Side-chain preferences at a nanobody interface with a Pseudonocardia protein

The target was a CobQ/CobB/MinD/ParA nucleotide binding domain protein from Pseudonocardia: MSGVLIGLASAKGSPGVTTSTLTLASVWPRTALVLEADPFGGDIRAGLGEGEWPSTAGLAEVVVDLRSTGLNEALTRRVHKPAPHAPPVLAGLACVGQATSVPWSRLGSALARLTGADVLADCGRFAAADGVAPLLRECDALVLITASSLRAVRATARIAPLLQEELAVGPDDPRVSLLVVDADEPYPAAQIAAACRLPLLGELPDDPRAAAVWSDGARPWRAFTRSPLQREARHIVTRIMAIGGRARGAA

The starting binder was a nanobody (VHH) of 120 residues: QLQLVESGGGLVQPGGSLRLSCAASGFTFSDYNMAWVRQPHGKGLEYIALIWAGDGDATYSDSVKGRFTISRDNAKNTLYLQMNSLKPEDTAMYYCAKSDQEKLSFEFYKGQGTQVTVSS

Structure prediction before any mutation:
Amino acid sequence: MSGVLIGLASAKGSPGVTTSTLTLASVWPRTALVLEADPFGGDIRAGLGEGEWPSTAGLAEVVVDLRSTGLNEALTRRVHKPAPHAPPVLAGLACVGQATSVPWSRLGSALARLTGADVLADCGRFAAADGVAPLLRECDALVLITASSLRAVRATARIAPLLQEELAVGPDDPRVSLLVVDADEPYPAAQIAAACRLPLLGELPDDPRAAAVWSDGARPWRAFTRSPLQREARHIVTRIMAIGGRARGAA
Amino acid sequence: QLQLVESGGGLVQPGGSLRLSCAASGFTFSDYNMAWVRQPHGKGLEYIALIWAGDGDATYSDSVKGRFTISRDNAKNTLYLQMNSLKPEDTAMYYCAKSDQEKLSFEFYKGQGTQVTVSS
Repeated sequence: MSGVLIGLASAKGSPGVTTSTLTLASVWPRTALVLEADPFGGDIRAGLGEGEWPSTAGLAEVVVDLRSTGLNEALTRRVHKPAPHAPPVLAGLACVGQATSVPWSRLGSALARLTGADVLADCGRFAAADGVAPLLRECDALVLITASSLRAVRATARIAPLLQEELAVGPDDPRVSLLVVDADEPYPAAQIAAACRLPLLGELPDDPRAAAVWSDGARPWRAFTRSPLQREARHIVTRIMAIGGRARGAA
Repeated sequence: QLQLVESGGGLVQPGGSLRLSCAASGFTFSDYNMAWVRQPHGKGLEYIALIWAGDGDATYSDSVKGRFTISRDNAKNTLYLQMNSLKPEDTAMYYCAKSDQEKLSFEFYKGQGTQVTVSS
């Protein structure tokens, strides 16, 4: 049974997606792989790596492996779990020049057919000319991440139609939906979603202590799993899982 | 030998109720997140309710929130789904599912299913 492929992205001038991706994967209800698919390189190795991450365990190596093996075998060799509480991760590219040699469409098709794991693809800050777009087309759903600031909302509203076109969906289709992060007053998330012309997936609260576990490798404490960030992530994951299943059935 | 066995499905009229059970064996039940998923005929799987190990927190898809309740009895290794205010749209095969985030096993564990049919 194939898992789901979920793309996560943000606009330039908005927060990155890595902390949110790790947060969602950490509460995911079944086996989930985090893929750093940002063509400008990944951050997880630097943030969560503690010097034990193999230099040969990343996306570039999977691309080479795929020339002679299947995706499941390549992932078994190259995926790394950066900490006991962290999800398994395929680390992203080491340098920008590698991005042009990644067969993003073929990789996306293989990930969409992956059995036994769901994939959360951290696609970074998206721009129209980015080479990662063919991967996004293979996703069952795209989650567009925004902060609540006016600058972030405006930047997000500009790229939302591009993502809707990648999946050939209209503005009411939850397959492209908005996640508001570091939610703070005064703007309700529903107003932000309306301004971006996207369905609202939900919001993650401003919870700097819990976020630091994912952004900076801070150690979780006894009540970490009950923190506001982790609790709200469980609700978001449930909605994503439902959207991803319906998208495959609708096709 | 890991097994998940669902029961409690059947034919029910709209507005009715059913309670599904899932008997689990072959693993330490209390250590794992559990889920109910459903598959309408000819359609994909839909996760509808999740329950986390440890604190027992539960979450629901929007389609069932307020009508369905997931629960677990760790002493009996049993997962439950109480379904109230059933609608024809709830007609599907219902599966119990076990999560395992410790390995890339490439097989999701789900049971054989129990059919729920909501019709006049």

The site combined target loops, including M1, P29 to T31 and G116, with an arginine-rich helical stretch that included R234, H235, T238, R239 and R246. At the start, binder residues D55 and D57 formed salt bridges with target R234, while binder D62 and E46 paired with R239 and R246, respectively. The binder segment from S99 to F108 lay against the loops.

None of these binders was made or assayed, so all structures and binding effects are computed predictions. Residues are numbered sequentially along each chain, without an antibody numbering scheme. Each mutant was built on the incumbent, the best design up to that point, and compared with it.

(1) F108N replaced a binder phenylalanine that rested against target M1. Bearing this mutation, the binder was predicted to bind more strongly, and it became the incumbent. N108 gave up the M1 contact and formed a hydrogen bond with target R30. A small amide can accept a hydrogen bond from arginine, and it probably suited this partly polar spot better than an aromatic ring did.

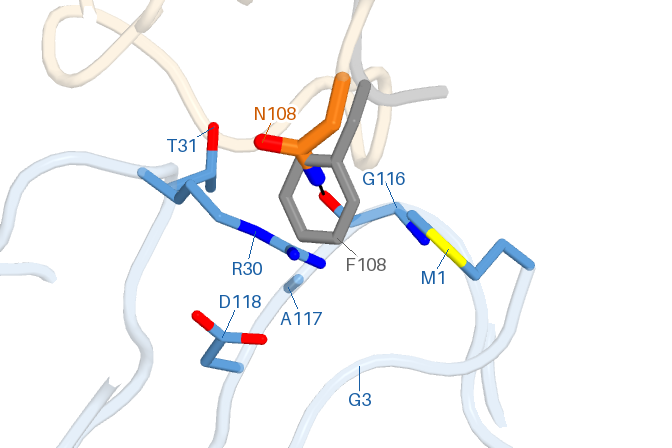
F108N is shown with nearby target residues including M1, R30 and D118, with the old side chain gray, the new one orange and the target's residues blue. Dashes in these pictures mark polar contacts in a single prediction; the discussion ignores those that don't recur across predictions.

(2) D100F changed an aspartate whose backbone was hydrogen-bonded to target T31. The mutation greatly reduced predicted affinity and was dropped. No reliable bound arrangement emerged for the mutant. Since the old bond came from the backbone, it did not explain the need for this side chain; perhaps aspartate helped the binder's loop hold a shape that phenylalanine disturbed.

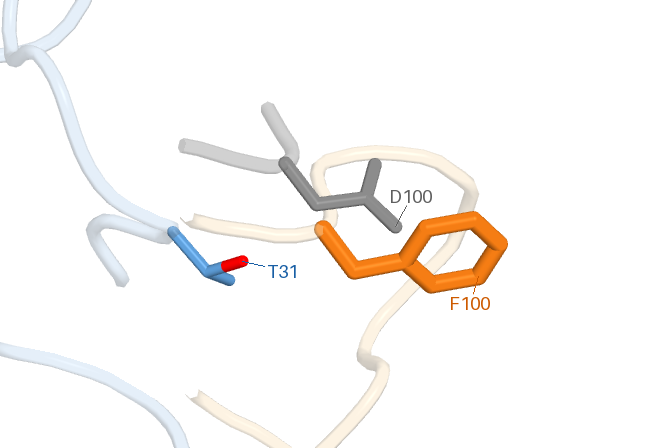
D100F is shown beside target T31.

(3) Q101L altered a glutamine that lay against target W28 and made a hydrogen bond to its backbone. Applied to the incumbent, it was computed to disfavor binding strongly, so Q101 stayed. The mutant could not be placed on the target with confidence. Leucine is similar in size but has no polar group, which suggests that the amide mattered next to this stretch of target backbone.

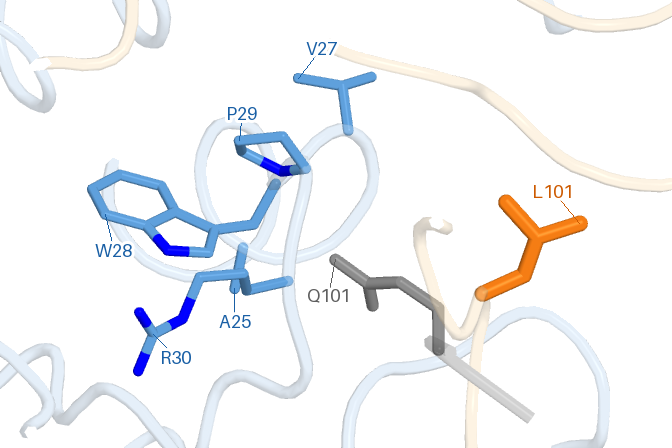
Q101L is shown with target A25, V27, W28, P29 and R30.

(4) K103F replaced a lysine that only grazed target T31. With this mutation the binder was expected to bind more strongly, and F103 was carried forward. The ring settled among target T31, L33, L75, V79, P88 and A117, and binder L104 gained a backbone-to-backbone hydrogen bond with target G116. Binder S99 lost its bond to the target P29 backbone, and binder Q101 and F106 lost their packing against W28 and L114, respectively. Covering a largely hydrophobic patch, for which a charged lysine was poorly suited, probably outweighed those losses.

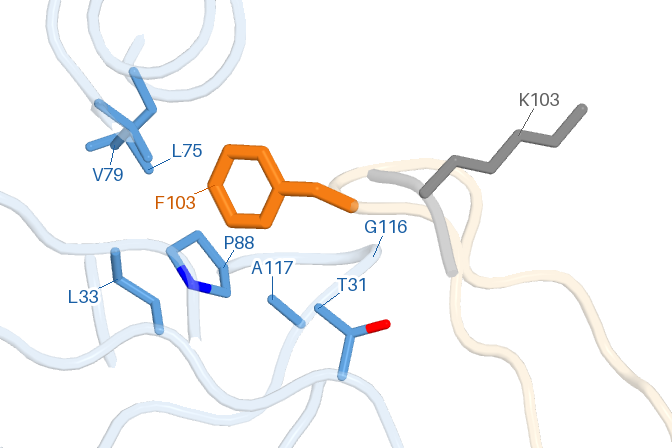
K103F is shown with target T31, L33, L75, V79, P88 and A117, the old binder laid onto the new pose.

(5) D57Q changed an aspartate that by then formed salt bridges with target R231 and R234. The mutation greatly enhanced predicted affinity, and the mutant became the incumbent. Q57 lay along both arginines and made hydrogen bonds to R234, H235 and the backbone of R231. Elsewhere, binder L45 and Y47 picked up contacts with target M1 and P29, while binder D100 lost its bond to T31. Glutamine reaches farther than aspartate and can both donate and accept hydrogen bonds, which apparently counted for more here than opposite charge.

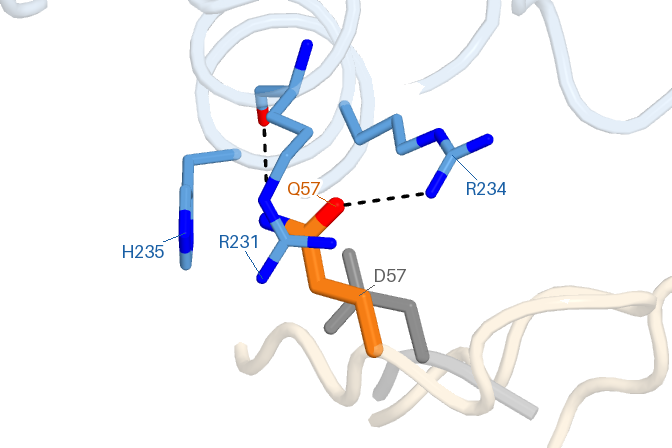
D57Q is shown with target R231, R234 and H235.

(6) T59Y replaced a threonine that sat against target R234, H235 and T238 and was hydrogen-bonded to T238. Introduced into the incumbent, it heavily disfavored binding in the model and was set aside. No dependable complex was obtained. The likely reason was that tyrosine could neither fit so close to the helix nor put its hydroxyl where threonine's had been.

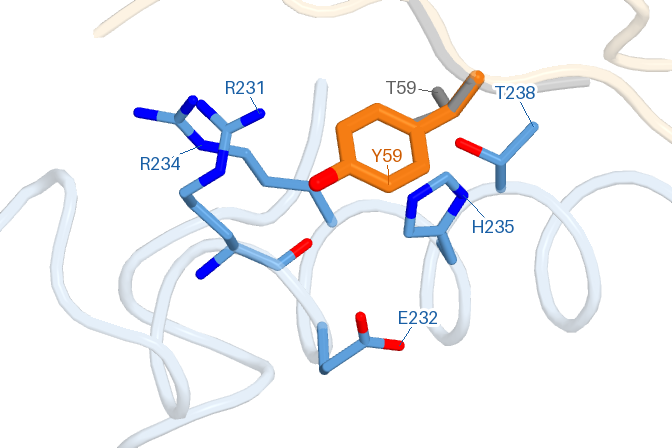
T59Y is shown laid onto the earlier design's pose, near target R231, E232, R234, H235 and T238.

(7) L50F changed a leucine in contact with target P29 and T238. Bearing this mutation, the binder was predicted to bind far less strongly, and L50 was retained. The mutant's position on the target was uncertain. Leucine had touched both the loop and the helix, and a broad, rigid ring may have fitted that junction poorly.

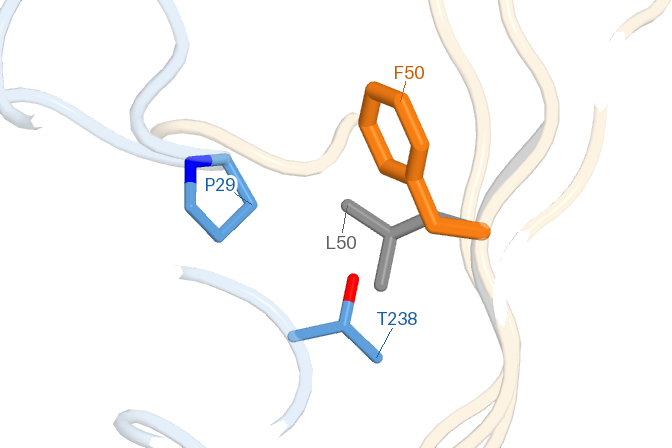
L50F is shown laid onto the earlier design's pose, with target P29 and T238.

(8) S105G removed the side chain of a serine that made only marginal contact with target G116. The mutation was about neutral with respect to predicted affinity, so the incumbent kept S105. G105 was equally peripheral. Binder S99, D100 and Q101 gained hydrogen bonds to the target backbone at W28 and P29, while binder L45 and F103 lost contact with M1 and L33, respectively. These shifts may have canceled out, and the serine side chain itself seemed to contribute little.

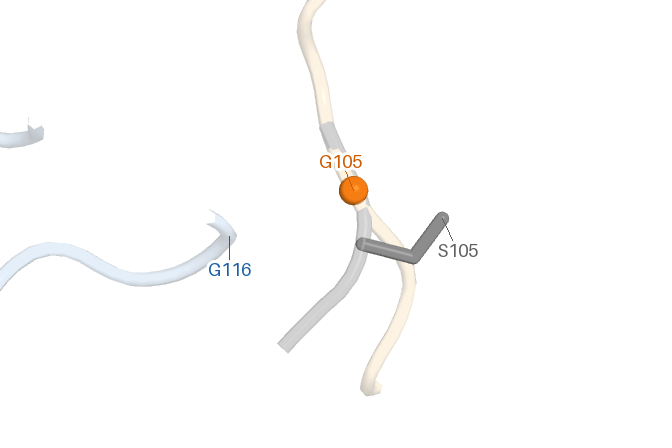
S105G is shown beside target G116.

(9) L50Y put tyrosine in place of the leucine touching target P29 and T238. Applied to the incumbent, it was predicted to disfavor binding and was not kept. Y50 still reached both residues, and binder D100 regained its bond to target T31, but binder E46 and Y47 lost their packing against A242 and P29. As with phenylalanine, extra bulk probably disturbed the fit. The contacts did not show why tyrosine cost less.

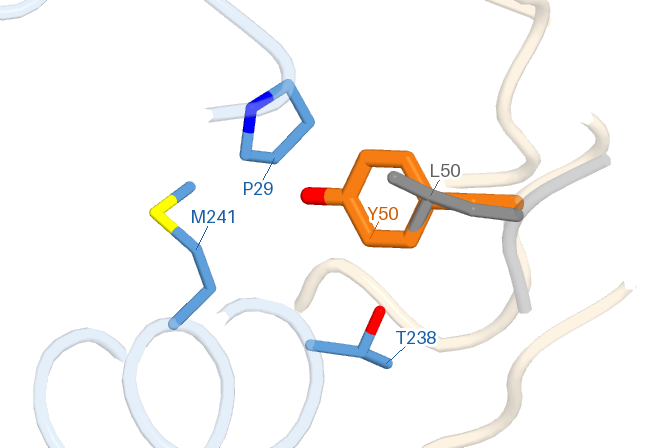
L50Y is shown with target P29, T238 and M241.

(10) Q57E turned the amide that bonded to target R234, H235 and the R231 backbone into a carboxylate. Carrying this mutation, the binder was expected to bind much less strongly, and Q57 remained. E57 formed a salt bridge with R234 and kept a hydrogen bond to H235, but lost the backbone bond and the packing along both arginines. Binder D55 also lost contact with target R226. Glutamate matches glutamine in length, so reach alone could not explain the preference. Both acids fared far worse than the amide, plausibly because neither could donate a hydrogen bond to a backbone carbonyl.

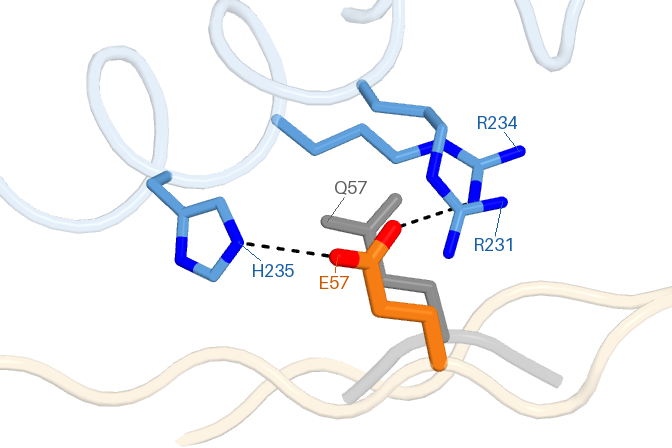
Q57E is shown with target R231, R234 and H235.

(11) W52E replaced a tryptophan that lay across target V27, R234 and V237. The mutation sharply reduced computed affinity and was discarded. It yielded no trustworthy binding geometry. Glutamate could in principle pair with R234, but it presumably could not replace the broad nonpolar face that covered the valines.

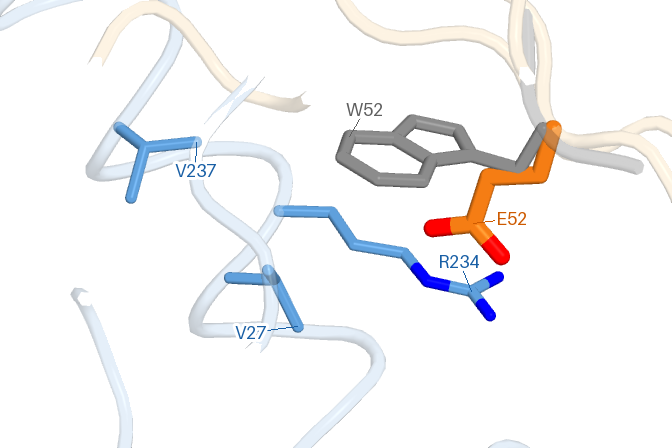
W52E is shown laid onto the earlier design's pose, with target V27, R234 and V237.

(12) S99R changed a serine that only brushed target P29. In the incumbent, this mutation was modelled as strongly unfavorable to binding, so S99 stayed. R99 touched target W28 and P29 and made a hydrogen bond to the W28 backbone. These added contacts did not account for the result. Crowding, or the cost of bringing a positive charge near target R30, may have been responsible.

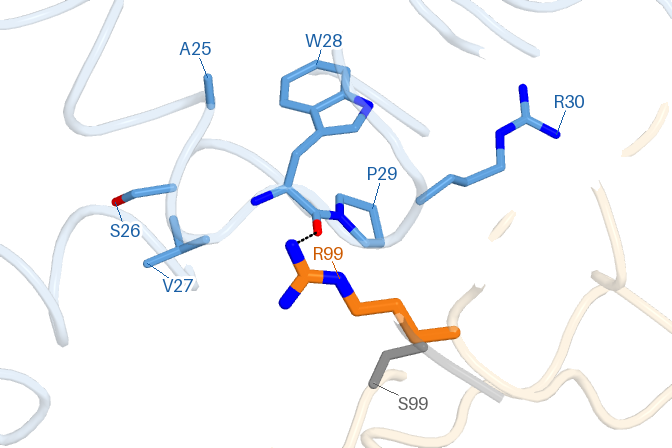
S99R is shown with target residues A25 through R30.

(13) W52D put aspartate in place of the tryptophan covering target V27, R234 and V237. Bearing this mutation, the binder was predicted to bind far more weakly, and W52 was kept. As with glutamate, no convincing bound structure emerged. The two acids together suggested that charge was no substitute for hydrophobic packing here, even beside an arginine.

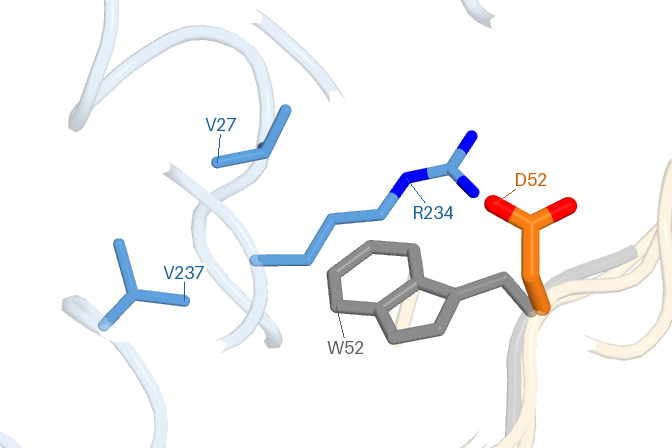
W52D is shown laid onto the earlier design's pose, with target V27, R234 and V237.

(14) S99W exchanged the serine at the edge of target P29 for tryptophan. The mutation reduced predicted affinity and was not adopted. W99 rested against target P29, R30 and M241, and binder Y47 and W52 gained hydrogen bonds to R30 and the V27 backbone, respectively. However, binder E46 and Y47 lost their packing against A242 and P29. Both large replacements at position 99 added contacts yet fared worse than serine, which suggests that space there was limited.

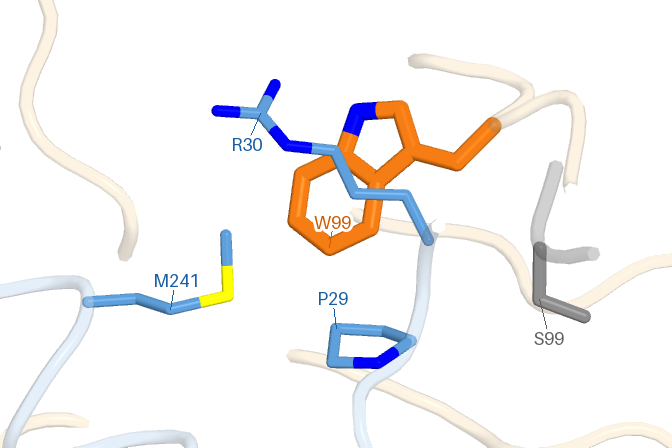
S99W is shown with target P29, R30 and M241.

The best design overall carried F108N, K103F and D57Q. It had a confidently modelled interface and was predicted to bind far more strongly than the starting nanobody.

Its sequence was: QLQLVESGGGLVQPGGSLRLSCAASGFTFSDYNMAWVRQPHGKGLEYIALIWAGDGQATYSDSVKGRFTISRDNAKNTLYLQMNSLKPEDTAMYYCAKSDQEFLSFENYKGQGTQVTVSS

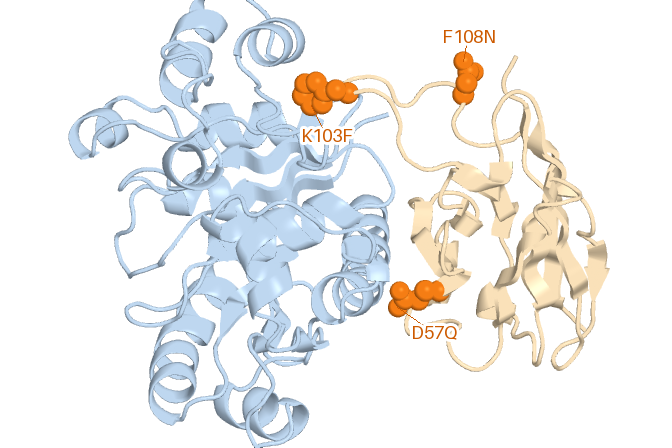
The whole final complex is shown with the target pale blue, the binder pale orange and the side chains that differ from the start as orange spheres.

Against the target's helical stretch, the predictions favored a neutral amide at binder position 57, able to donate and accept hydrogen bonds, along with a compact threonine at 59 and a broad hydrophobic tryptophan at 52. Binder E46, D55 and D62 supplied salt bridges to the surrounding arginines, although their contributions were not probed by mutation. Toward the loops, the predictions favored phenylalanine at 103 for the hydrophobic patch around target L33, L75 and V79, and a small polar asparagine at 108. They also favored keeping binder L50, S99, D100 and Q101, while position 105 tolerated glycine.

The changes to avoid, on these predictions, were acids at 52 or 57, aromatic rings at 50, 59 or 100, leucine at 101 and large side chains at 99. Although the site was rich in arginine, side chains that matched its local shape and hydrogen-bonding groups were expected to serve a binder better than added negative charge or extra contacts alone.